Designing a helical minibinder against RecX

The binder covered a mostly helical surface of the regulatory protein RecX from Erythrobacteraceae, where a hydrophobic patch of phenylalanine, isoleucine and valine lies among charged side chains. Nothing was measured in a lab: the structures were predicted, and each effect was judged from the computed interface.

Target sequence: MRKIRERGVAEGEELDPAAVVERLIELKYVDDEAYAMSKAGGLLRKGYGARRVEQALRADGIDEGLRGDLTPSEVETRRAVILLARKRRFGPFGDALPDGLEGHKKREKQIAAIVRAGHGFDAARTVVEANSEEELDEWLIDAQEAER

Starting binder: DYEEELLELLEYLLESARDAYEYIELALESPGGNSEDVIREIESMEEYFGKRFKEAIKDIIKVLEKMLKQ

Computed backbone of the complex, before any changes:
């Protein structure tokens, strides 16, 4: 069952191999949780959405259960997409876009960029079509109130 | 040039349809999403792209009418 190395064992107690394996697993899981939380928060502060958080954690080998626990809330998601739009000067944070087809093409490029950052279509549309920064502030407040 | 204008509108419709398709795929793959969230995403897409397609088709008809008058 157990293979014990025959070096120095008489003076010290050899660790139980099964207990050592369980300890290493526990330490790895604790490291994974701390790392995953830090990475998810960092991505959100850069304006990335839930899909990019999931993709990044998966690529780093974080297990499905932990990734599920770290899925951003609606409040966190709306805060992140507003931050992205402010940083990239999309929607109300940028210059007014022309009417007609040229404006539609430009708005849709902004929508695509937001979706590519890991946000959903409805969130991207809401941000790009907003008429003012105040409208987005209310949108964020709506999510905060719904969580209460 | 009406031919260029027509091609631009047709390309816009094609690109918009490709975008809608991609966004539906992403909505179906979203982590933590449930059926209600997916339905809301698709309904938002229908409202947005439906309006844009109708507008583009109206513009295409106008361009074709101008071409026939030449």
């Amino acid at each position: 069952m157990r293979k014990i190395r025959e070096r120095g064992v008489a003076e010290g107690e050899e660790l139980d191999p099964a207990a050592v394996v369980e300890r290493l697993i526990e330490l790895k899981y604790v490291d994974d949780e701390a790392y995953a939380m830090s990475k998810a928060g960092g991505l959100l502060r850069k304006g990335y959405g839930a899909r990019r958080v999931e993709q990044a954690l998966r690529a780093d080998g974080i297990d499905e259960g932990l990734r599920g626990d770290l899925t951003p809330s609606e409040v966190e998601t709306r805060r992140a997409v507003i931050l992205l739009a402010r940083k990239r000067r999309f929607g109300p944070f940028g210059d007014a876009l022309p009417d007609g087809l040229e404006g539609h093409k430009k708005r849709e490029k902004q929508i695509a960029a937001i979706v590519r950052a890991g946000h959903g279509f409805d969130a991207a549309r809401t941000v790009v079509e907003a008429n003012s920064e105040e409208e987005l502030d209310e949108w964020l407040i709506d999510a905060q109130e719904a969580e209460r | 040039d009406y031919e260029e204008e027509l091609l631009e509108l047709l390309e816009y419709l094609l690109e918009s349809a490709r975008d809608a398709y991609e966004y539906i795929e992403l909505a179906l793959e979203s982590p933590g999403g449930n059926s209600e969230d997916v339905i809301r995403e698709i309904e938002s897409m229908e409202e947005y792209f439906g309006k844009r397609f109708k507008e583009a088709i109206k513009d295409i008809i106008k361009v074709l009418e101008k071409m026939l008058k030449q």

The 70-residue binder met RecX with two helices and their connecting loop. Each variant was made from the template, meaning the best design so far, initially the starting binder.

1. Glu8 to Pro with Glu47 to Phe gave a large predicted loss. Binder Glu8 in helix 1 and Glu47 in helix 2 had formed salt bridges with target Lys105 and Arg125, respectively. Both bridges disappeared and the binder shifted. Proline may also have disturbed the first helix.

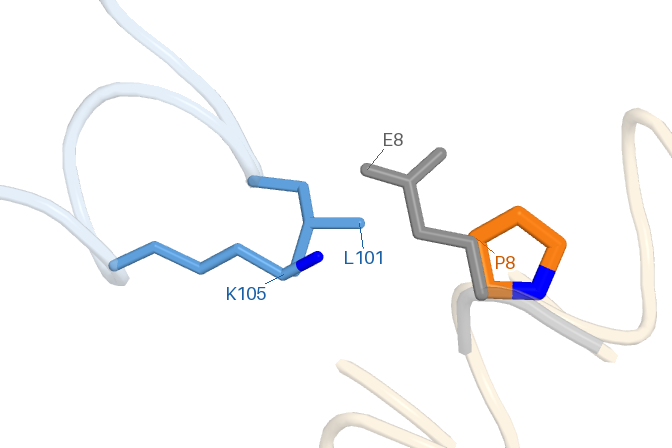
Glu8 to Pro beside target Leu101 and Lys105, with the old side chain gray, the new one orange and target residues blue. In every panel, a dashed line is a polar contact in that particular model; the discussion ignores those that don't recur across predictions.

2. Leu9 to Ala with Glu41 to Ala was strongly disfavored by the calculation. In helix 1, Leu9 had rested against target Leu101, while Glu41 in helix 2 had hydrogen-bonded to the backbone of target Phe121 and Asp122. Alanine's methyl group cannot make such bonds, and the variant could not be placed reliably.

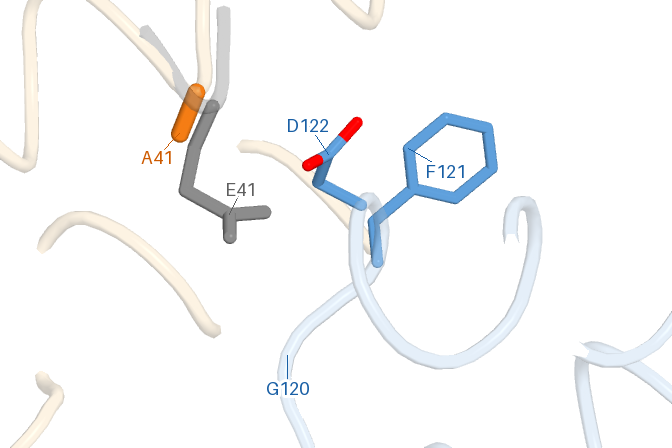
Glu41 to Ala, overlaid on the template pose, near target Gly120, Phe121 and Asp122.

3. Glu41 to Gly with Glu55 to Ala was expected to hurt badly. Gly41 only grazed target Phe121, and Ala55 in helix 2 gave up a hydrogen bond to target His104. Binder Ser44 also lost its bonds to target Arg125. A new salt bridge from binder Glu22 to target Arg116 apparently could not compensate.

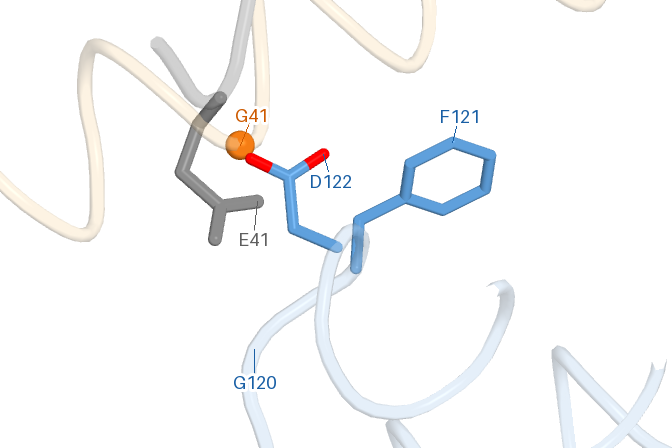
Glu41 to Gly beside target Gly120, Phe121 and Asp122.

4. A variant combining Leu26 to Lys, Pro31 to Tyr and Glu47 to Phe was predicted to bind far more weakly. Leu26 in helix 1 had touched target Arg51, and the loop's Pro31 had touched target Glu54. No dependable complex emerged, but lysine might repel Arg51, and Phe47 could not keep the salt bridge to target Arg125.

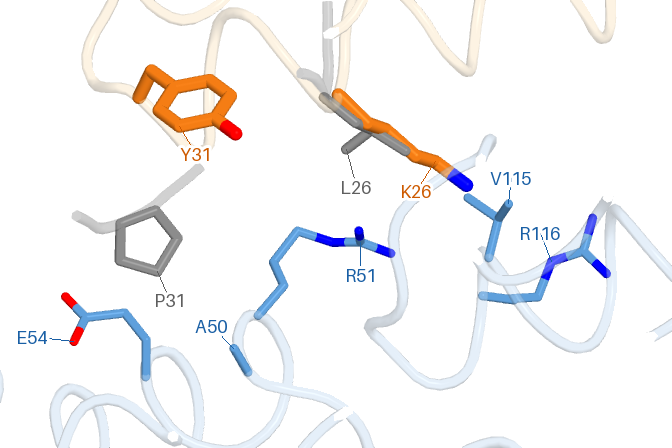
Pro31 to Tyr and Leu26 to Lys, overlaid on the template pose, near target Arg51 and Glu54.

5. Glu41 to Arg, Ser44 to Arg and Tyr48 to Phe were together computed to be very unfavorable. These helix 2 positions had surrounded target Phe121, with Ser44 hydrogen-bonding to target Asp122 and Arg125. The new arrangement was uncertain, though two long, positive side chains could have crowded this area and repelled Arg125.

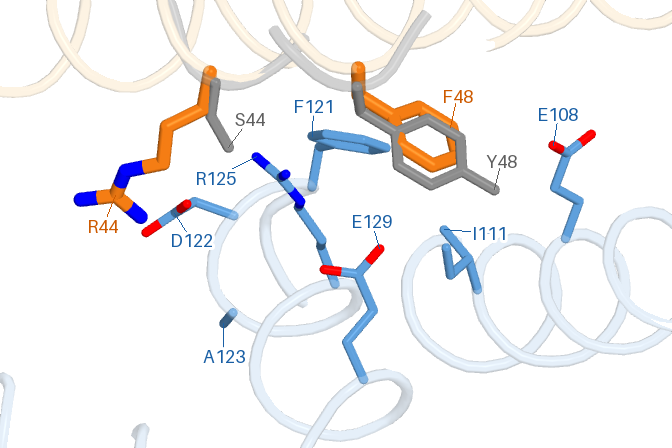
Tyr48 to Phe and Ser44 to Arg, overlaid on the template pose, near target Glu108, Phe121 and Arg125.

6. Tyr12 to Arg with Ser44 to Thr brought a steep predicted loss. In helix 1, Tyr12 had nestled against target Leu101, His104 and Lys105 and hydrogen-bonded to Glu108. The binder found no clear position. Arginine probably replaced that ring poorly, although threonine's extra methyl may also have mattered.

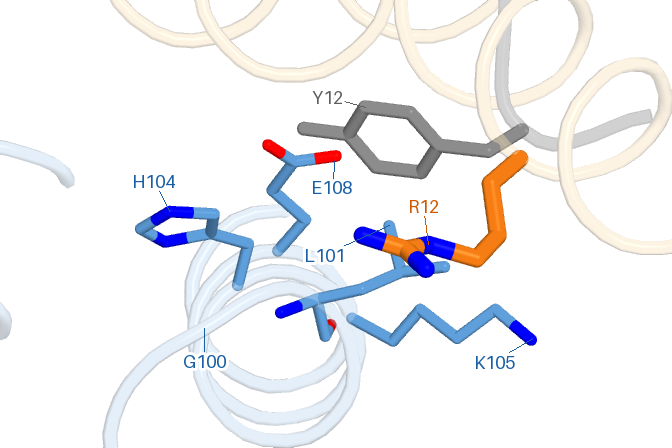
Tyr12 to Arg, overlaid on the template pose, near target Leu101, His104, Lys105 and Glu108.

7. The calculation heavily disfavored Tyr12 to Phe with Tyr48 to Leu. Both binder tyrosines had hydrogen-bonded to target Glu108, which neither replacement could do, and leucine also removed a ring beside target Phe121. Without a trustworthy structure, the roles of bonding and packing remained unclear.

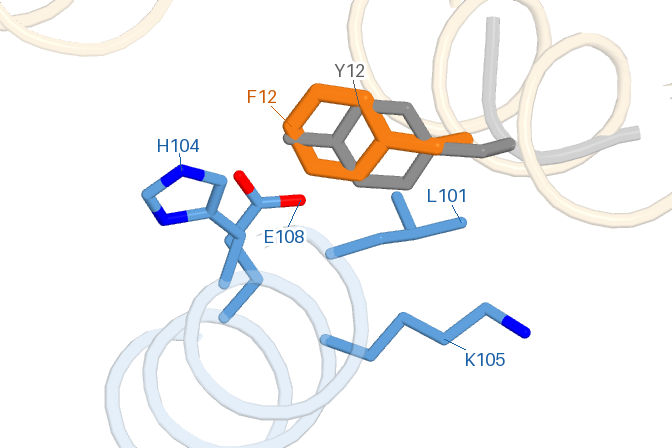
Tyr12 to Phe, overlaid on the template pose, near target His104 and Glu108.

8. Leu26 to Phe, Glu41 to Asp and Tyr48 to Leu were expected to hurt greatly as a set. No convincing placement was found. Aspartate kept the charge but may have been too short to reach the target backbone, while the other mutations added bulk near target Arg51 and removed it near Phe121.

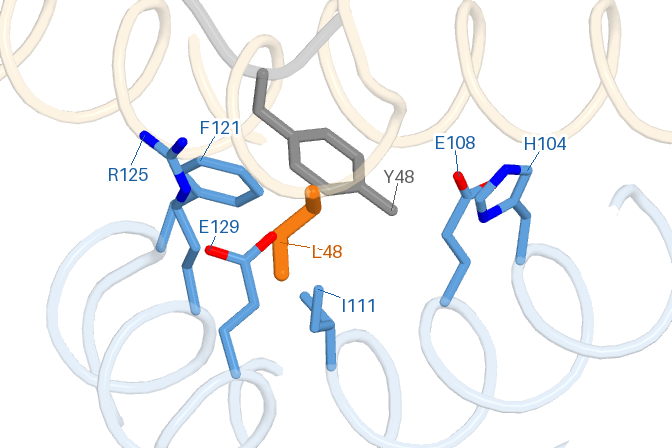
Tyr48 to Leu, overlaid on the template pose, near target Glu108, Ile111 and Phe121.

9. Glu8 to Asp, Ala20 to Met and Tyr48 to Phe gave a predicted gain, and this variant became the template. Asp8 kept the salt bridge to target Lys105, and position 20 in helix 1 made no consistent contact before or after. Phe48 lost the hydrogen bond to target Glu108 but kept its packing and added target Ile111. Binder Arg52 gained salt bridges to target Glu108 and Glu129. Removing the hydroxyl may have freed Glu108 for that pairing, though no mutation was tested alone.

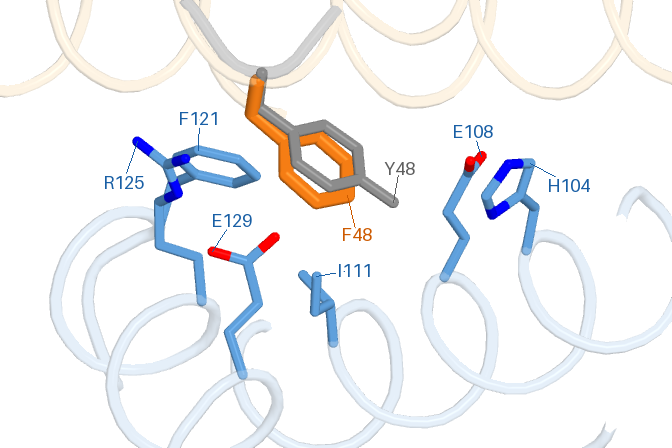
Tyr48 to Phe among target Glu108, Ile111, Phe121, Arg125 and Glu129.

10. With Ser16 to Arg and Phe49 to Tyr, the binder was predicted to bind more weakly. Arg16 in helix 1 replaced a hydrogen bond to target Glu108 with a salt bridge, and Tyr49 in helix 2 stayed against target Phe121. However, binder Asp8, Leu9 and Tyr12 lost contacts with target Lys105, Leu101 and His104, respectively, suggesting that added bulk unsettled helix 1.

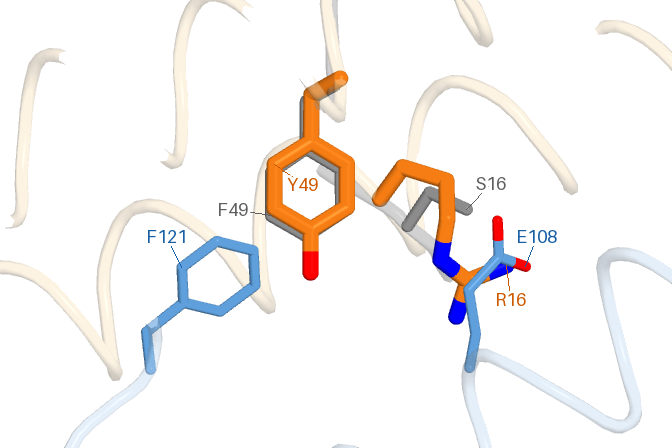
Ser16 to Arg and Phe49 to Tyr beside target Glu108 and Phe121.

11. Asp8 to Glu, Glu41 to Ile and Glu47 to Tyr were computed to be highly unfavorable. The binding geometry was unresolved. Glu8 had previously paired with target Lys105, so likelier causes were losing the carboxylates that bonded to the target backbone and to target Arg125.

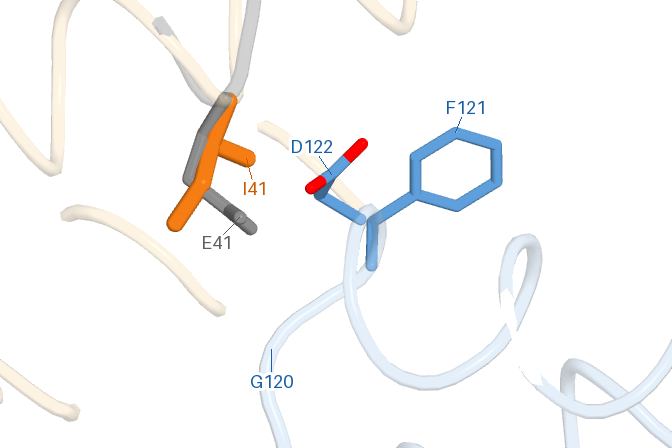
Glu41 to Ile, overlaid on the template pose, near target Gly120, Phe121 and Asp122.

12. Gly32 to Leu with Met45 to Ile was favored by the calculation, and both entered the template. In the loop, Leu32 leaned on target Arg51 where glycine had made no lasting contact, and binder Ser30 gained a backbone hydrogen bond to that arginine. Ile45 in helix 2 kept the contact with target Phe121. Binder Tyr23 gained a bond to the backbone of target Ala112, while binder Glu41 lost its bond to target Asp122. Better loop packing is a plausible explanation, but either mutation could have contributed.

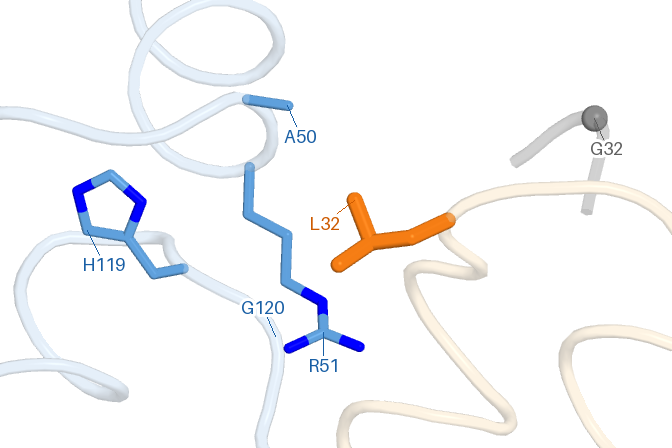
Gly32 to Leu near target Ala50 and Arg51, with the old binder overlaid on the new pose.

13. Asp19 to Glu, Glu41 to Val and Ile45 to Met produced a large predicted loss. In the template, Asp19 in helix 1 paired with target Arg116, and Glu41 engaged both target Arg51 and the Phe121 backbone. The variant had no reliable fit. Since earlier templates accommodated Met45, losing Glu41's polar contacts seemed a likelier cause than that reversion.

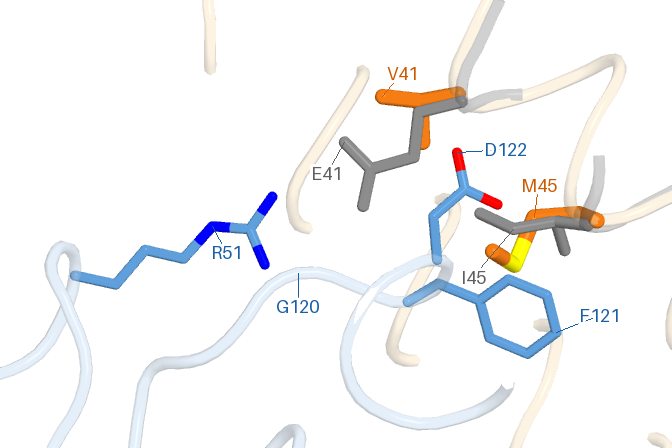
Glu41 to Val and Ile45 to Met, overlaid on the template pose, near target Arg51 and Phe121.

14. Tyr12 to Gly, Asp19 to Thr and Glu47 to Lys were expected to hurt severely. Gly12 merely brushed target Leu101, giving up the ring's broad packing. Thr19 and Lys47 lost the salt bridges to target Arg116 and Arg125, consistent with those arginines preferring acidic partners.

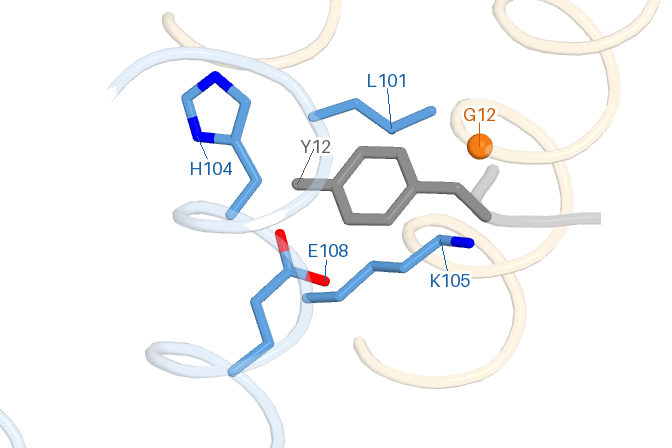
Tyr12 to Gly beside target Leu101, His104, Lys105 and Glu108.

15. Combining Leu32 to Asn, Glu41 to Arg and Phe48 to Leu led to much weaker predicted binding. Binder Leu32 and Glu41 had both contacted target Arg51, and Phe48 had covered target Ile111 and Phe121. The new contacts could not be established, but charge repulsion and reduced packing were plausible costs.

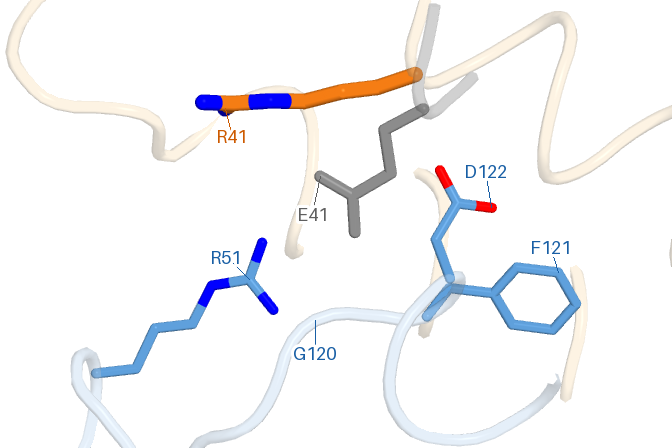
Glu41 to Arg, overlaid on the template pose, near target Arg51 and Phe121.

16. Phe48 to Leu with Glu55 to Tyr was sharply disfavored by the calculation. The binder's position was again uncertain. Leucine may have filled the space by target Ile111 and Phe121 less well than a ring, while tyrosine may have disrupted the hydrogen bond to target His104.

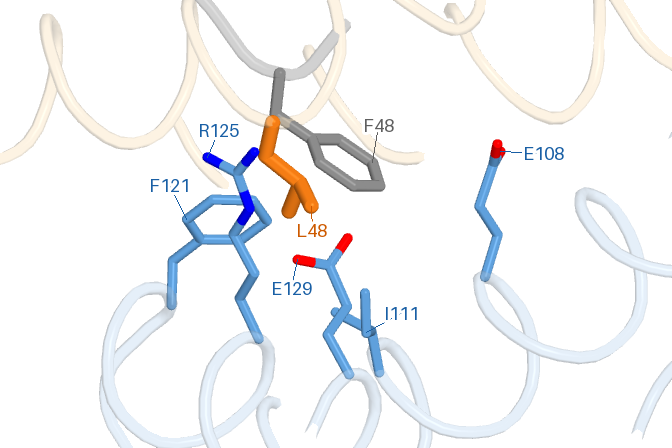
Phe48 to Leu, overlaid on the template pose, near target Ile111, Phe121 and Arg125.

17. Leu9 to Tyr, Phe48 to Lys and Arg52 to Tyr were computed to be strongly unfavorable. No well-defined complex resulted. Lys48 would put a charge against the hydrophobic patch, Tyr52 in helix 2 could not keep the salt bridge to target Glu108, and Tyr9 might crowd target Leu101.

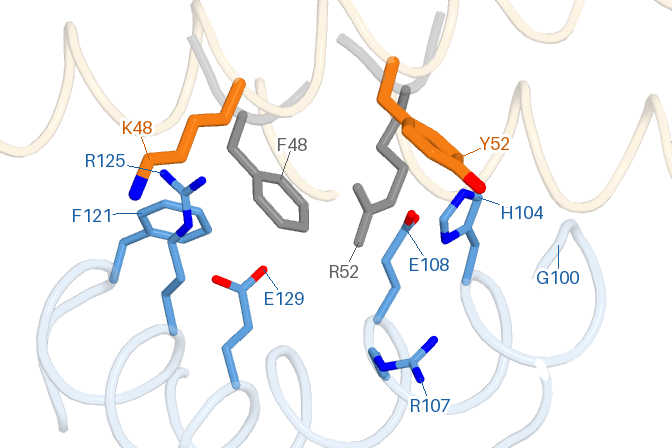
Arg52 to Tyr and Phe48 to Lys, overlaid on the template pose, near target His104, Glu108 and Phe121.

The best design was variant 12, carrying Glu8 to Asp, Ala20 to Met, Gly32 to Leu, Met45 to Ile and Tyr48 to Phe. It showed a large predicted gain over the start and a confidently modelled interface.

Final binder: DYEEELLDLLEYLLESARDMYEYIELALESPLGNSEDVIREIESIEEFFGKRFKEAIKDIIKVLEKMLKQ

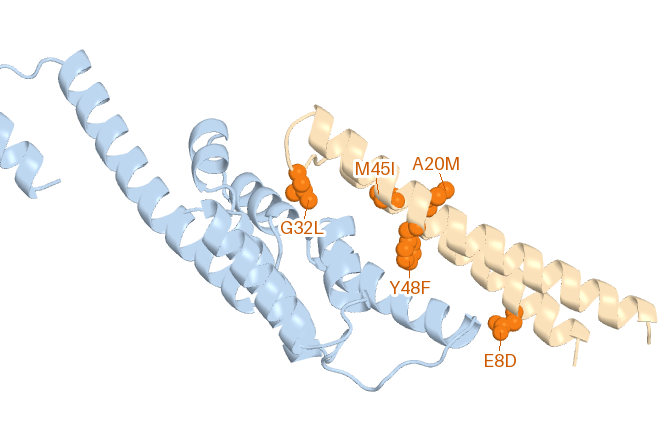
The final complex, with the target pale blue, the binder pale orange and side chains that differ from the start as orange spheres.

Overall, the predictions favored hydrophobic cover for target Ile111, Val115 and Phe121, supplied by binder Tyr23, Ile45, Phe48 and Phe49. Beside that patch, they favored keeping binder Tyr12, a small Ser16 and a positive Arg52 around target Glu108, and a small, polar Ser44 by target Asp122. At the edges, acidic binder residues met basic target ones: Asp8 with Lys105, Asp19 and Glu22 with Arg116, and Glu47 with Arg125. Binder Glu41 linked the target backbone and target Arg51, against which the loop's Leu32 also rested.

The calculation disfavored every variant that replaced binder Tyr12, Glu41 or Glu47, or removed the aromatic ring at position 48. Because mutations always came in groups, these recurring patterns are better guides to what to avoid than any single substitution.